A tryptophan sits beside a phenylalanine on a helix of our target, a DUF86 domain-containing protein, at a site otherwise rich in lysine and arginine. We'll follow a nanobody against that site, one mutation at a time. Nothing here was measured: the structures and the effects on binding were all computed, so take them as plausible guesses.

Here is the target: MELVEEHLKELKKYLDVWKKYKKEVKFWDFYENIDVQNMVLHCLFVAIQSAIDVANDIIVMKNLEEPSTYKESFEILRKNKIIPERLAKNLMALAGFRNIIAHLYFRVDTEKAYRVLKAGDRHLEEFFKIVRKFAKK

And here is the starting nanobody: QVQLQESGGGLVQAGGSLRLSCAVSGITVSDSFMYWYRQAPGKQRELVAIIHTDGDTDYADSAKGRFTISRDNTKNTVYLQMDNLKPEDTAVYYCNAYVDDESYWGQGTQVTVSS

Modelled complex:
Amino acid sequence: MELVEEHLKELKKYLDVWKKYKKEVKFWDFYENIDVQNMVLHCLFVAIQSAIDVANDIIVMKNLEEPSTYKESFEILRKNKIIPERLAKNLMALAGFRNIIAHLYFRVDTEKAYRVLKAGDRHLEEFFKIVRKFAKK
Amino acid sequence: QVQLQESGGGLVQAGGSLRLSCAVSGITVSDSFMYWYRQAPGKQRELVAIIHTDGDTDYADSAKGRFTISRDNTKNTVYLQMDNLKPEDTAVYYCNAYVDDESYWGQGTQVTVSS
């Protein structure tokens, strides 16, 4: 499906940017500089949102249950054995973090956000590797 | 049961060095975000150094160039090497770990730097 290919390209693009920031952005620069915070948080938001969009595209492609929440999108993929349980739990946690960025931006916990930057990309990388096969349809 | 136990504190003259150790059990230091904090009498606790899960490090301005955080994954131990110590470094130093949305603290070790 053309739409899933677009969302996969977006996910890959922002996952690459995430990995770059993971390497280059130091804790105190992130913690004390709102411009760095905006740059990083936008990247994390778009990467996570792109993963949710891919999950929803797959749900449509496979005629699966309609999710009521972004977290449920990953649970539906788990129930249908598209992703393993451990990955689904981690992706649902990232979806929760994305909701905090979307709705409570000025109250984002900067220490938690930095930990997501340093450790959260591996879950999206694993997801991308599993689901990239849907782009060739 | 998670335990963090600091050691290596003591009395040292200005310009001297100390190495603090944080022996960790119940969690793996390489899977954790590891922190050193310090608290001087009557002051708020402040973050001094971080070693991240990937081994990258960060330092507060007051520590840069003088302090080095490191870890030994085979001993499950985190270190803080403190060089060129100053009286204003006098504080209780705390080891802290963050893993799986939980935070764990050691009991602290006293560092006293005499002029």

I'll number residues sequentially along each chain, without an antibody scheme. At the start, the binder's Leu47, Ile50, Asp58 and Ala60 gathered around that aromatic pair, the target's Phe27 and Trp28. Other CDR2 residues met the target's Lys26, Tyr114 and Lys118, while CDR1 and CDR3 converged on its Arg115. This was our first working design, to be replaced only by a variant that improved on it.

We begin in CDR3 with Y98F, which sent computed binding sharply down. The binder's Tyr98 had rested against the target's Arg115, but with phenylalanine the nanobody could not be placed with confidence. Only a hydroxyl had been removed, which suggests that a polar group on the ring mattered here.

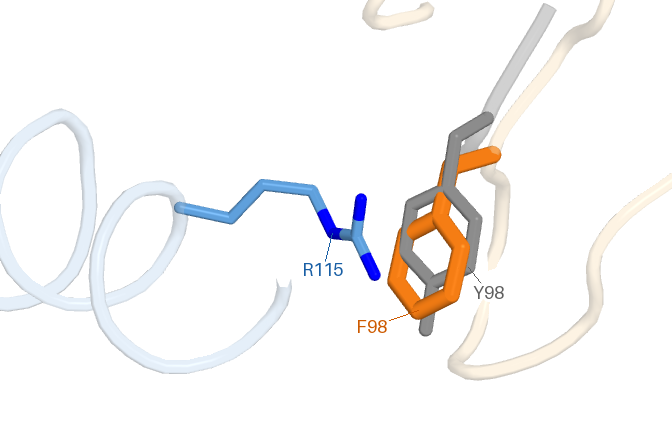
Y98F is shown beside the target's Arg115, with the old side chain in gray, the new one in orange and the target in blue. In every panel, a dashed line is a polar contact in that particular model; only those that persist from model to model count as bonds in the text.

F33K, in CDR1, made a far poorer predicted binder. The phenylalanine had lain against the target's Arg115 and Lys118, and the variant had no reliable pose. A ring can cover the hydrocarbon stems of those side chains, whereas lysine probably brought an unwelcome positive charge between them.

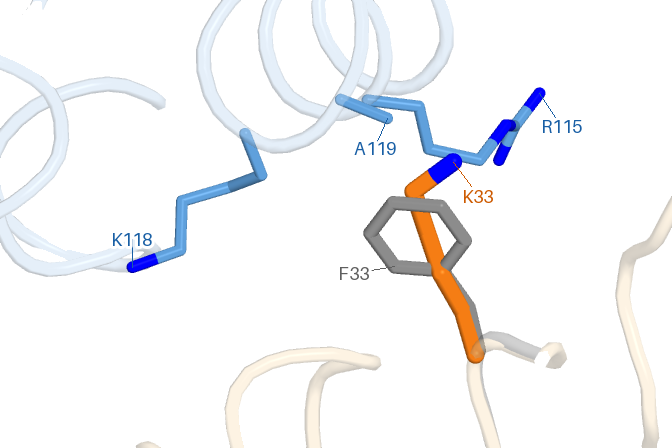
F33K is laid onto the earlier design's pose, with the target's Arg115, Lys118 and Ala119.

With T57G, in CDR2, computed binding went down. The binder's Thr57 had made a backbone hydrogen bond to the target's Lys26. Glycine could in principle do the same, yet the placement became uncertain, perhaps because the loop was now too flexible.

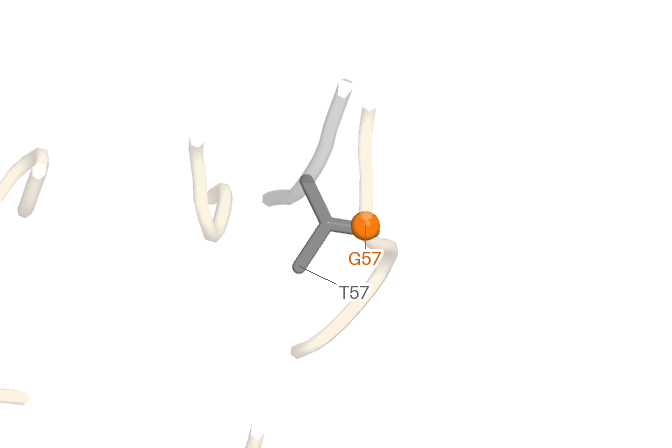
T57G is seen close up, with no target residue near enough to be drawn.

Back in CDR3, Y98G lowered computed binding steeply. Glycine left no side chain to lean on the target's Arg115, and no convincing complex emerged. Losing the ring presumably took away a broad, flat partner for the arginine.

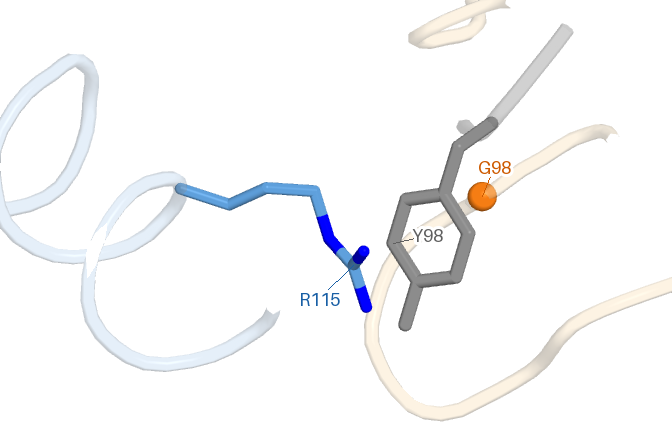
Y98G appears with the target's Arg115.

The CDR2 mutation Y59T gave a much poorer predicted binder. Tyr59 had only grazed the target's Trp28, yet threonine left the binding mode unresolved. So slight a contact doesn't explain so large a loss.

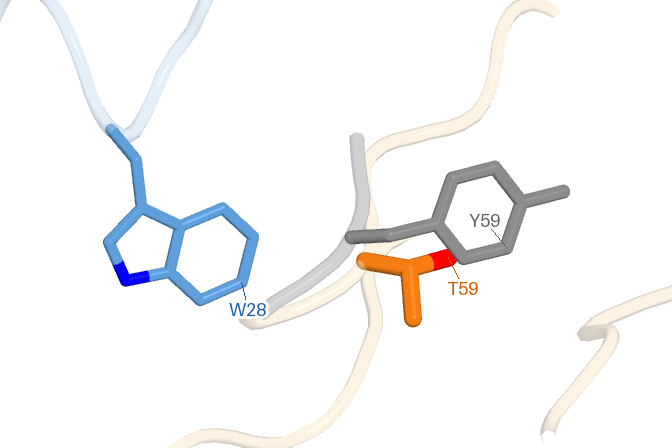
Y59T is drawn near the target's Trp28.

What about Y59R? Computed binding fell a long way. Arginine can stack on a tryptophan, but in place of tyrosine's glancing contact with the target's Trp28 it produced no dependable arrangement.

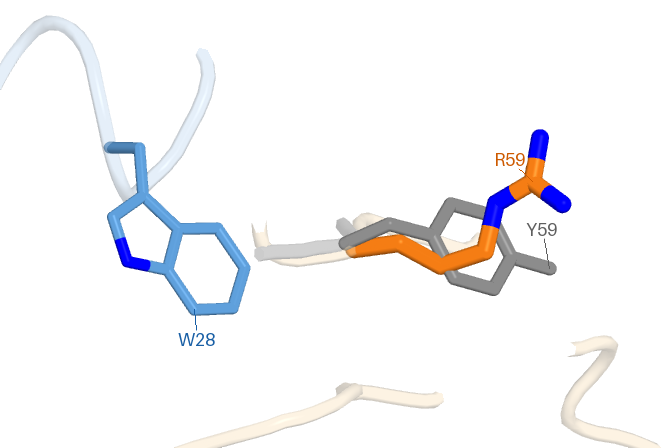
This view shows Y59R and the target's Trp28.

Y59D put a negative charge at the same position, and computed binding dropped heavily. The docking was again uncertain. With small polar, positive and negative replacements all faring badly, I'd infer that the ring supported the nanobody's own structure, beyond brushing the target's Trp28.

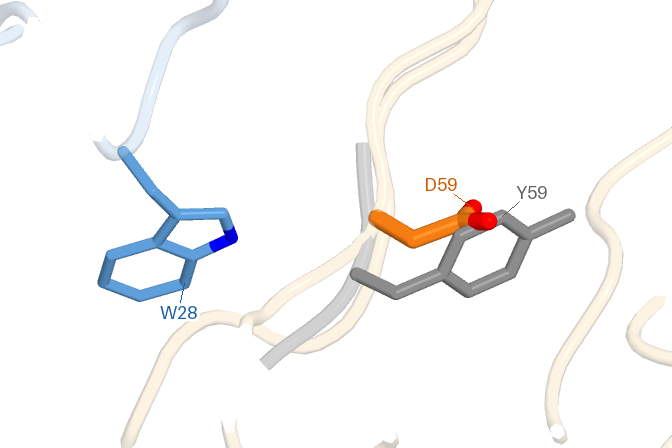
Y59D is pictured alongside the target's Trp28.

D54E, in CDR2, yielded a poorer predicted binder. The longer acid moved its salt bridge from the target's Lys118 to Lys22. Elsewhere, the binder's Tyr37 and Asn96 gained hydrogen bonds to the target's Glu111 and Arg115, respectively, and its Asp101 paired with the target's Lys112. But the binder's Phe33 lost its packing against Arg115, as did its Asp58 against the target's Phe27. That close fit may have been worth more than the new polar contacts.

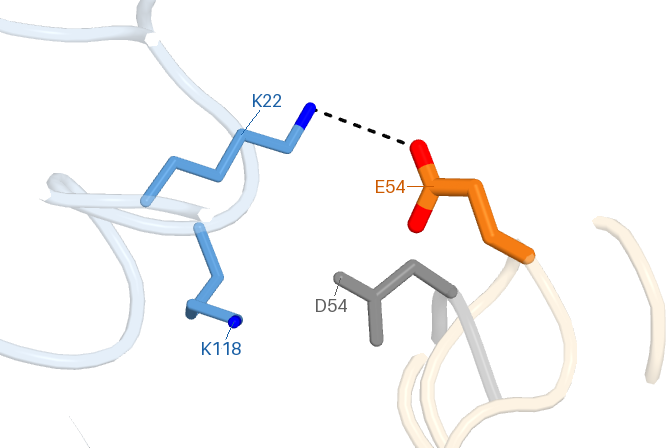
D54E is shown with the target's Lys22 and Lys118.

With Y98H, in CDR3, computed binding went up. Histidine still lay against the target's Arg115 and now hydrogen-bonded to it too, while the binder's Tyr37 gained a hydrogen bond to the target's Glu111. Recall phenylalanine and glycine here: the position seemed to want a ring with a polar atom, and neutral histidine can accept a hydrogen bond from arginine. This variant became the working design.

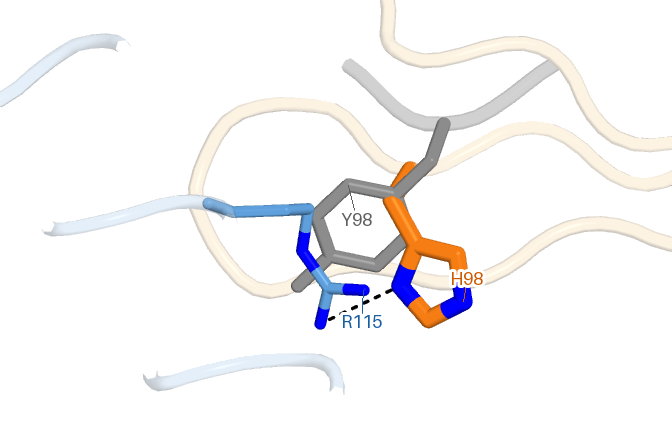
Y98H is seen next to the target's Arg115.

On that background, D56E made a far poorer predicted binder. In the working design, Asp56 of CDR2 formed a salt bridge with the target's Lys118. Glutamate kept the charge but gave no trustworthy pose, so its extra methylene may have spoiled the geometry.

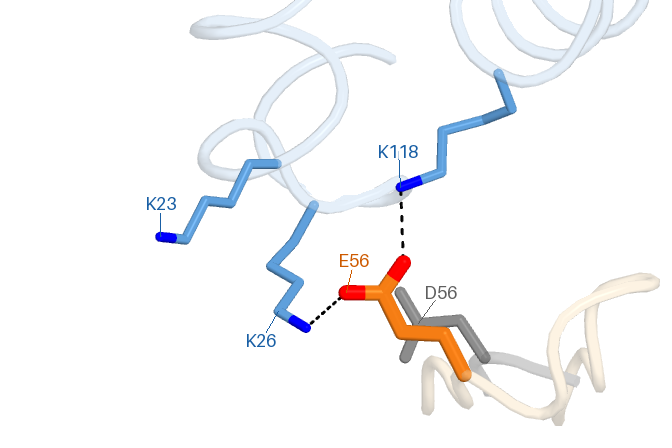
D56E appears among the target's Lys23, Lys26 and Lys118.

H98E took computed binding far down. Histidine had offered the target's Arg115 both packing and a hydrogen bond. You might expect glutamate to form a salt bridge instead, but the complex could not be confidently modelled. Opposite charge was apparently no substitute for a polar ring.

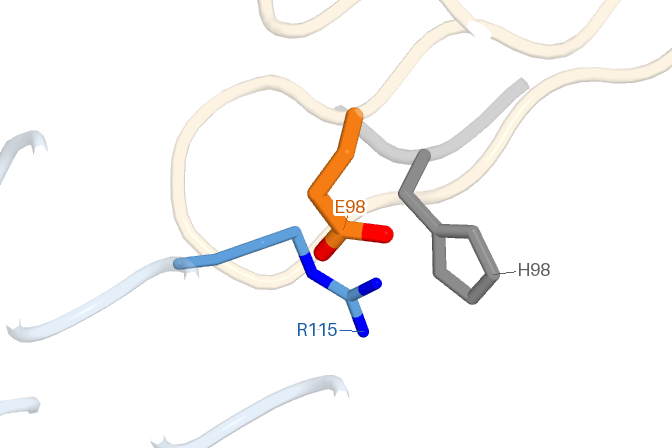
H98E is drawn with the target's Arg115.

After H52F, in CDR2, computed binding plunged. The binder's His52 had nestled against the target's Tyr114 and Lys118, and the variant found no clear seat. Phenylalanine may have been too bulky or too nonpolar for that spot.

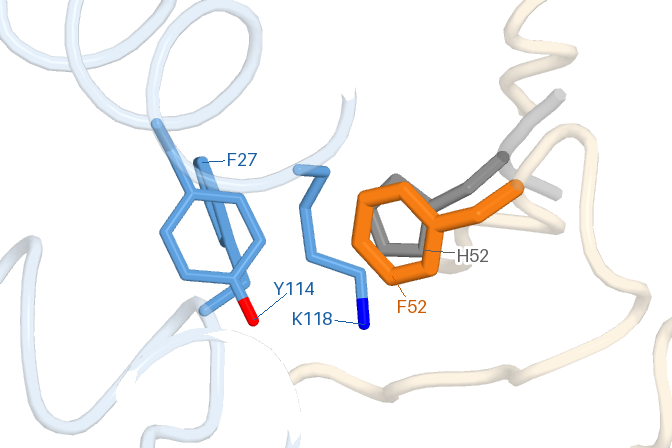
H52F is shown with the target's Phe27, Tyr114 and Lys118.

D58E, further along CDR2, was a poorer predicted binder. In the working design, Asp58 formed a salt bridge with the target's Lys26, hydrogen-bonded to the backbone of Phe27, and pressed against Phe27 and Trp28. Glutamate kept the Phe27 contacts and added a hydrogen bond to the target's Tyr114, but merely rested on Lys26 and left Trp28.

The binder's Tyr35 also lost its hydrogen bond to the target's Arg115, and its Asp54 and Asp56 lost their salt bridges to Lys118. The longer side chain seems to have nudged the wider interface out of register.

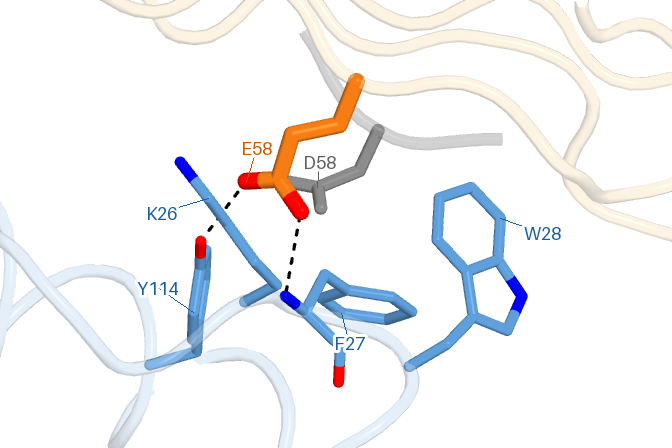
D58E is pictured with the target's Lys26, Phe27, Trp28 and Tyr114.

D58G removed that side chain altogether, and computed binding fell sharply. No credible pose remained. Glycine had no carboxylate for the target's Lys26 or the backbone of Phe27, and little to set against the aromatic pair, so it probably removed an anchor.

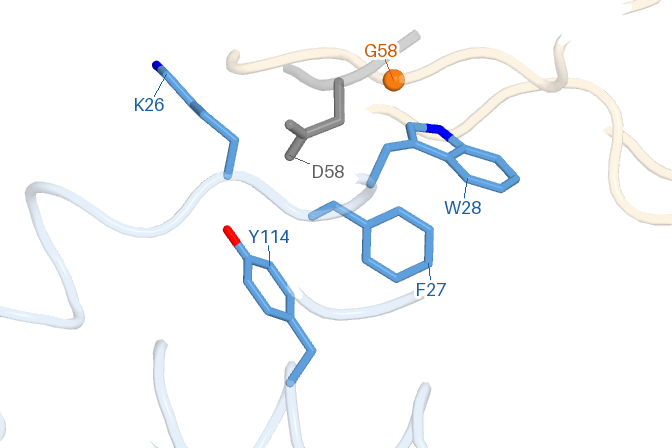
This view shows D58G with the target's Lys26, Phe27, Trp28 and Tyr114.

Y59F left computed binding essentially unchanged, and the working design kept its tyrosine. Phenylalanine skimmed the target's Trp28 just as lightly, and the hydrogen bond from the binder's Tyr37 to the target's Glu111 disappeared at no evident cost. Given the other mutations here, the ring appeared to matter and the hydroxyl very little.

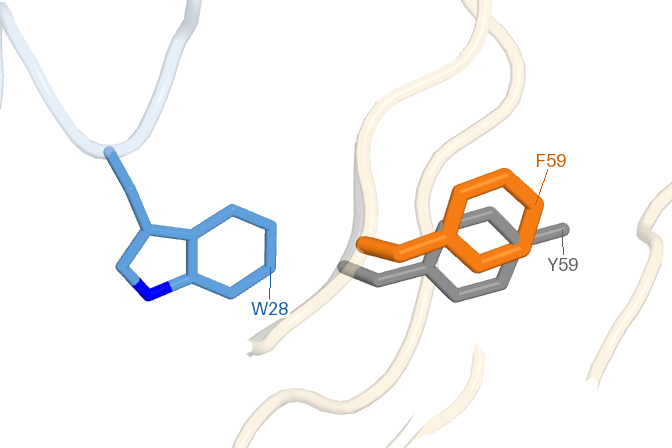
Y59F is seen beside the target's Trp28.

H52T produced a better predicted binder and was carried forward. Threonine stayed against the target's Tyr114 but gave up histidine's contact with Lys118. The binder's Asp54 switched its salt bridge from Lys118 to the target's Lys22, while its Asp58 traded the salt bridge with Lys26 for a hydrogen bond to the backbone of Trp28. A small polar residue may have let CDR2 settle in a way that the rings did not.

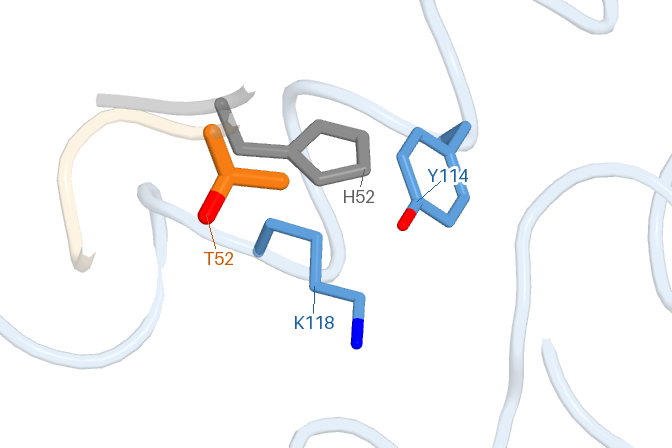
H52T appears with the target's Tyr114 and Lys118.

So the best design carried Y98H and H52T. It was a far better predicted binder than the starting nanobody, although its interface was modelled with only moderate confidence.

Here is its sequence: QVQLQESGGGLVQAGGSLRLSCAVSGITVSDSFMYWYRQAPGKQRELVAIITTDGDTDYADSAKGRFTISRDNTKNTVYLQMDNLKPEDTAVYYCNAHVDDESYWGQGTQVTVSS

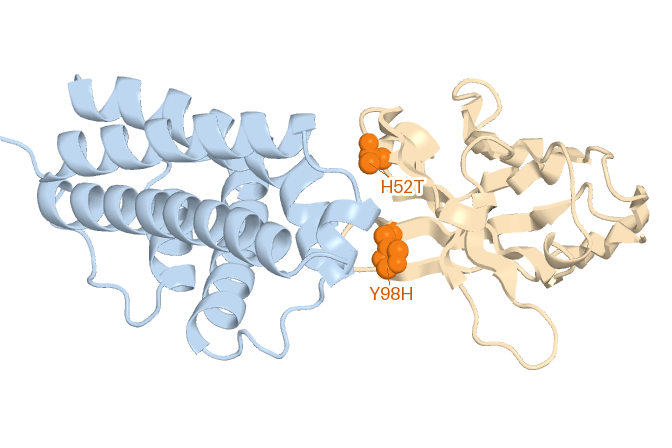
The whole final complex is shown with the target in pale blue, the binder in pale orange and the side chains changed by H52T and Y98H as orange spheres.

What, then, does this target want? Around its Arg115, the predictions favored rings on the binder: Phe33 for packing, Tyr35 for a hydrogen bond, and a polar ring at position 98, where histidine did both jobs. Against the target's Tyr114, they favored a small polar side chain at position 52, with threonine the best of those tried.

For the target's Lys22 and Lys118, they favored short acids, the binder's Asp54 and Asp56. At the target's Phe27 and Trp28, they favored the binder's Asp58, bonded to the backbone, with Leu47, Ile50 and Ala60 packing nearby, though these, like Tyr35, were never varied. Threonine at binder position 57 and an aromatic ring at 59 were worth keeping, perhaps to hold CDR2 in shape.

The predictions argued against lysine at binder position 33, phenylalanine at 52 or 98, glycine at 57, 58 or 98, and glutamate at 54, 56, 58 or 98. Even on so positive a surface, a negative charge was not enough: computed binding was best when the side chain's length and shape suited its place.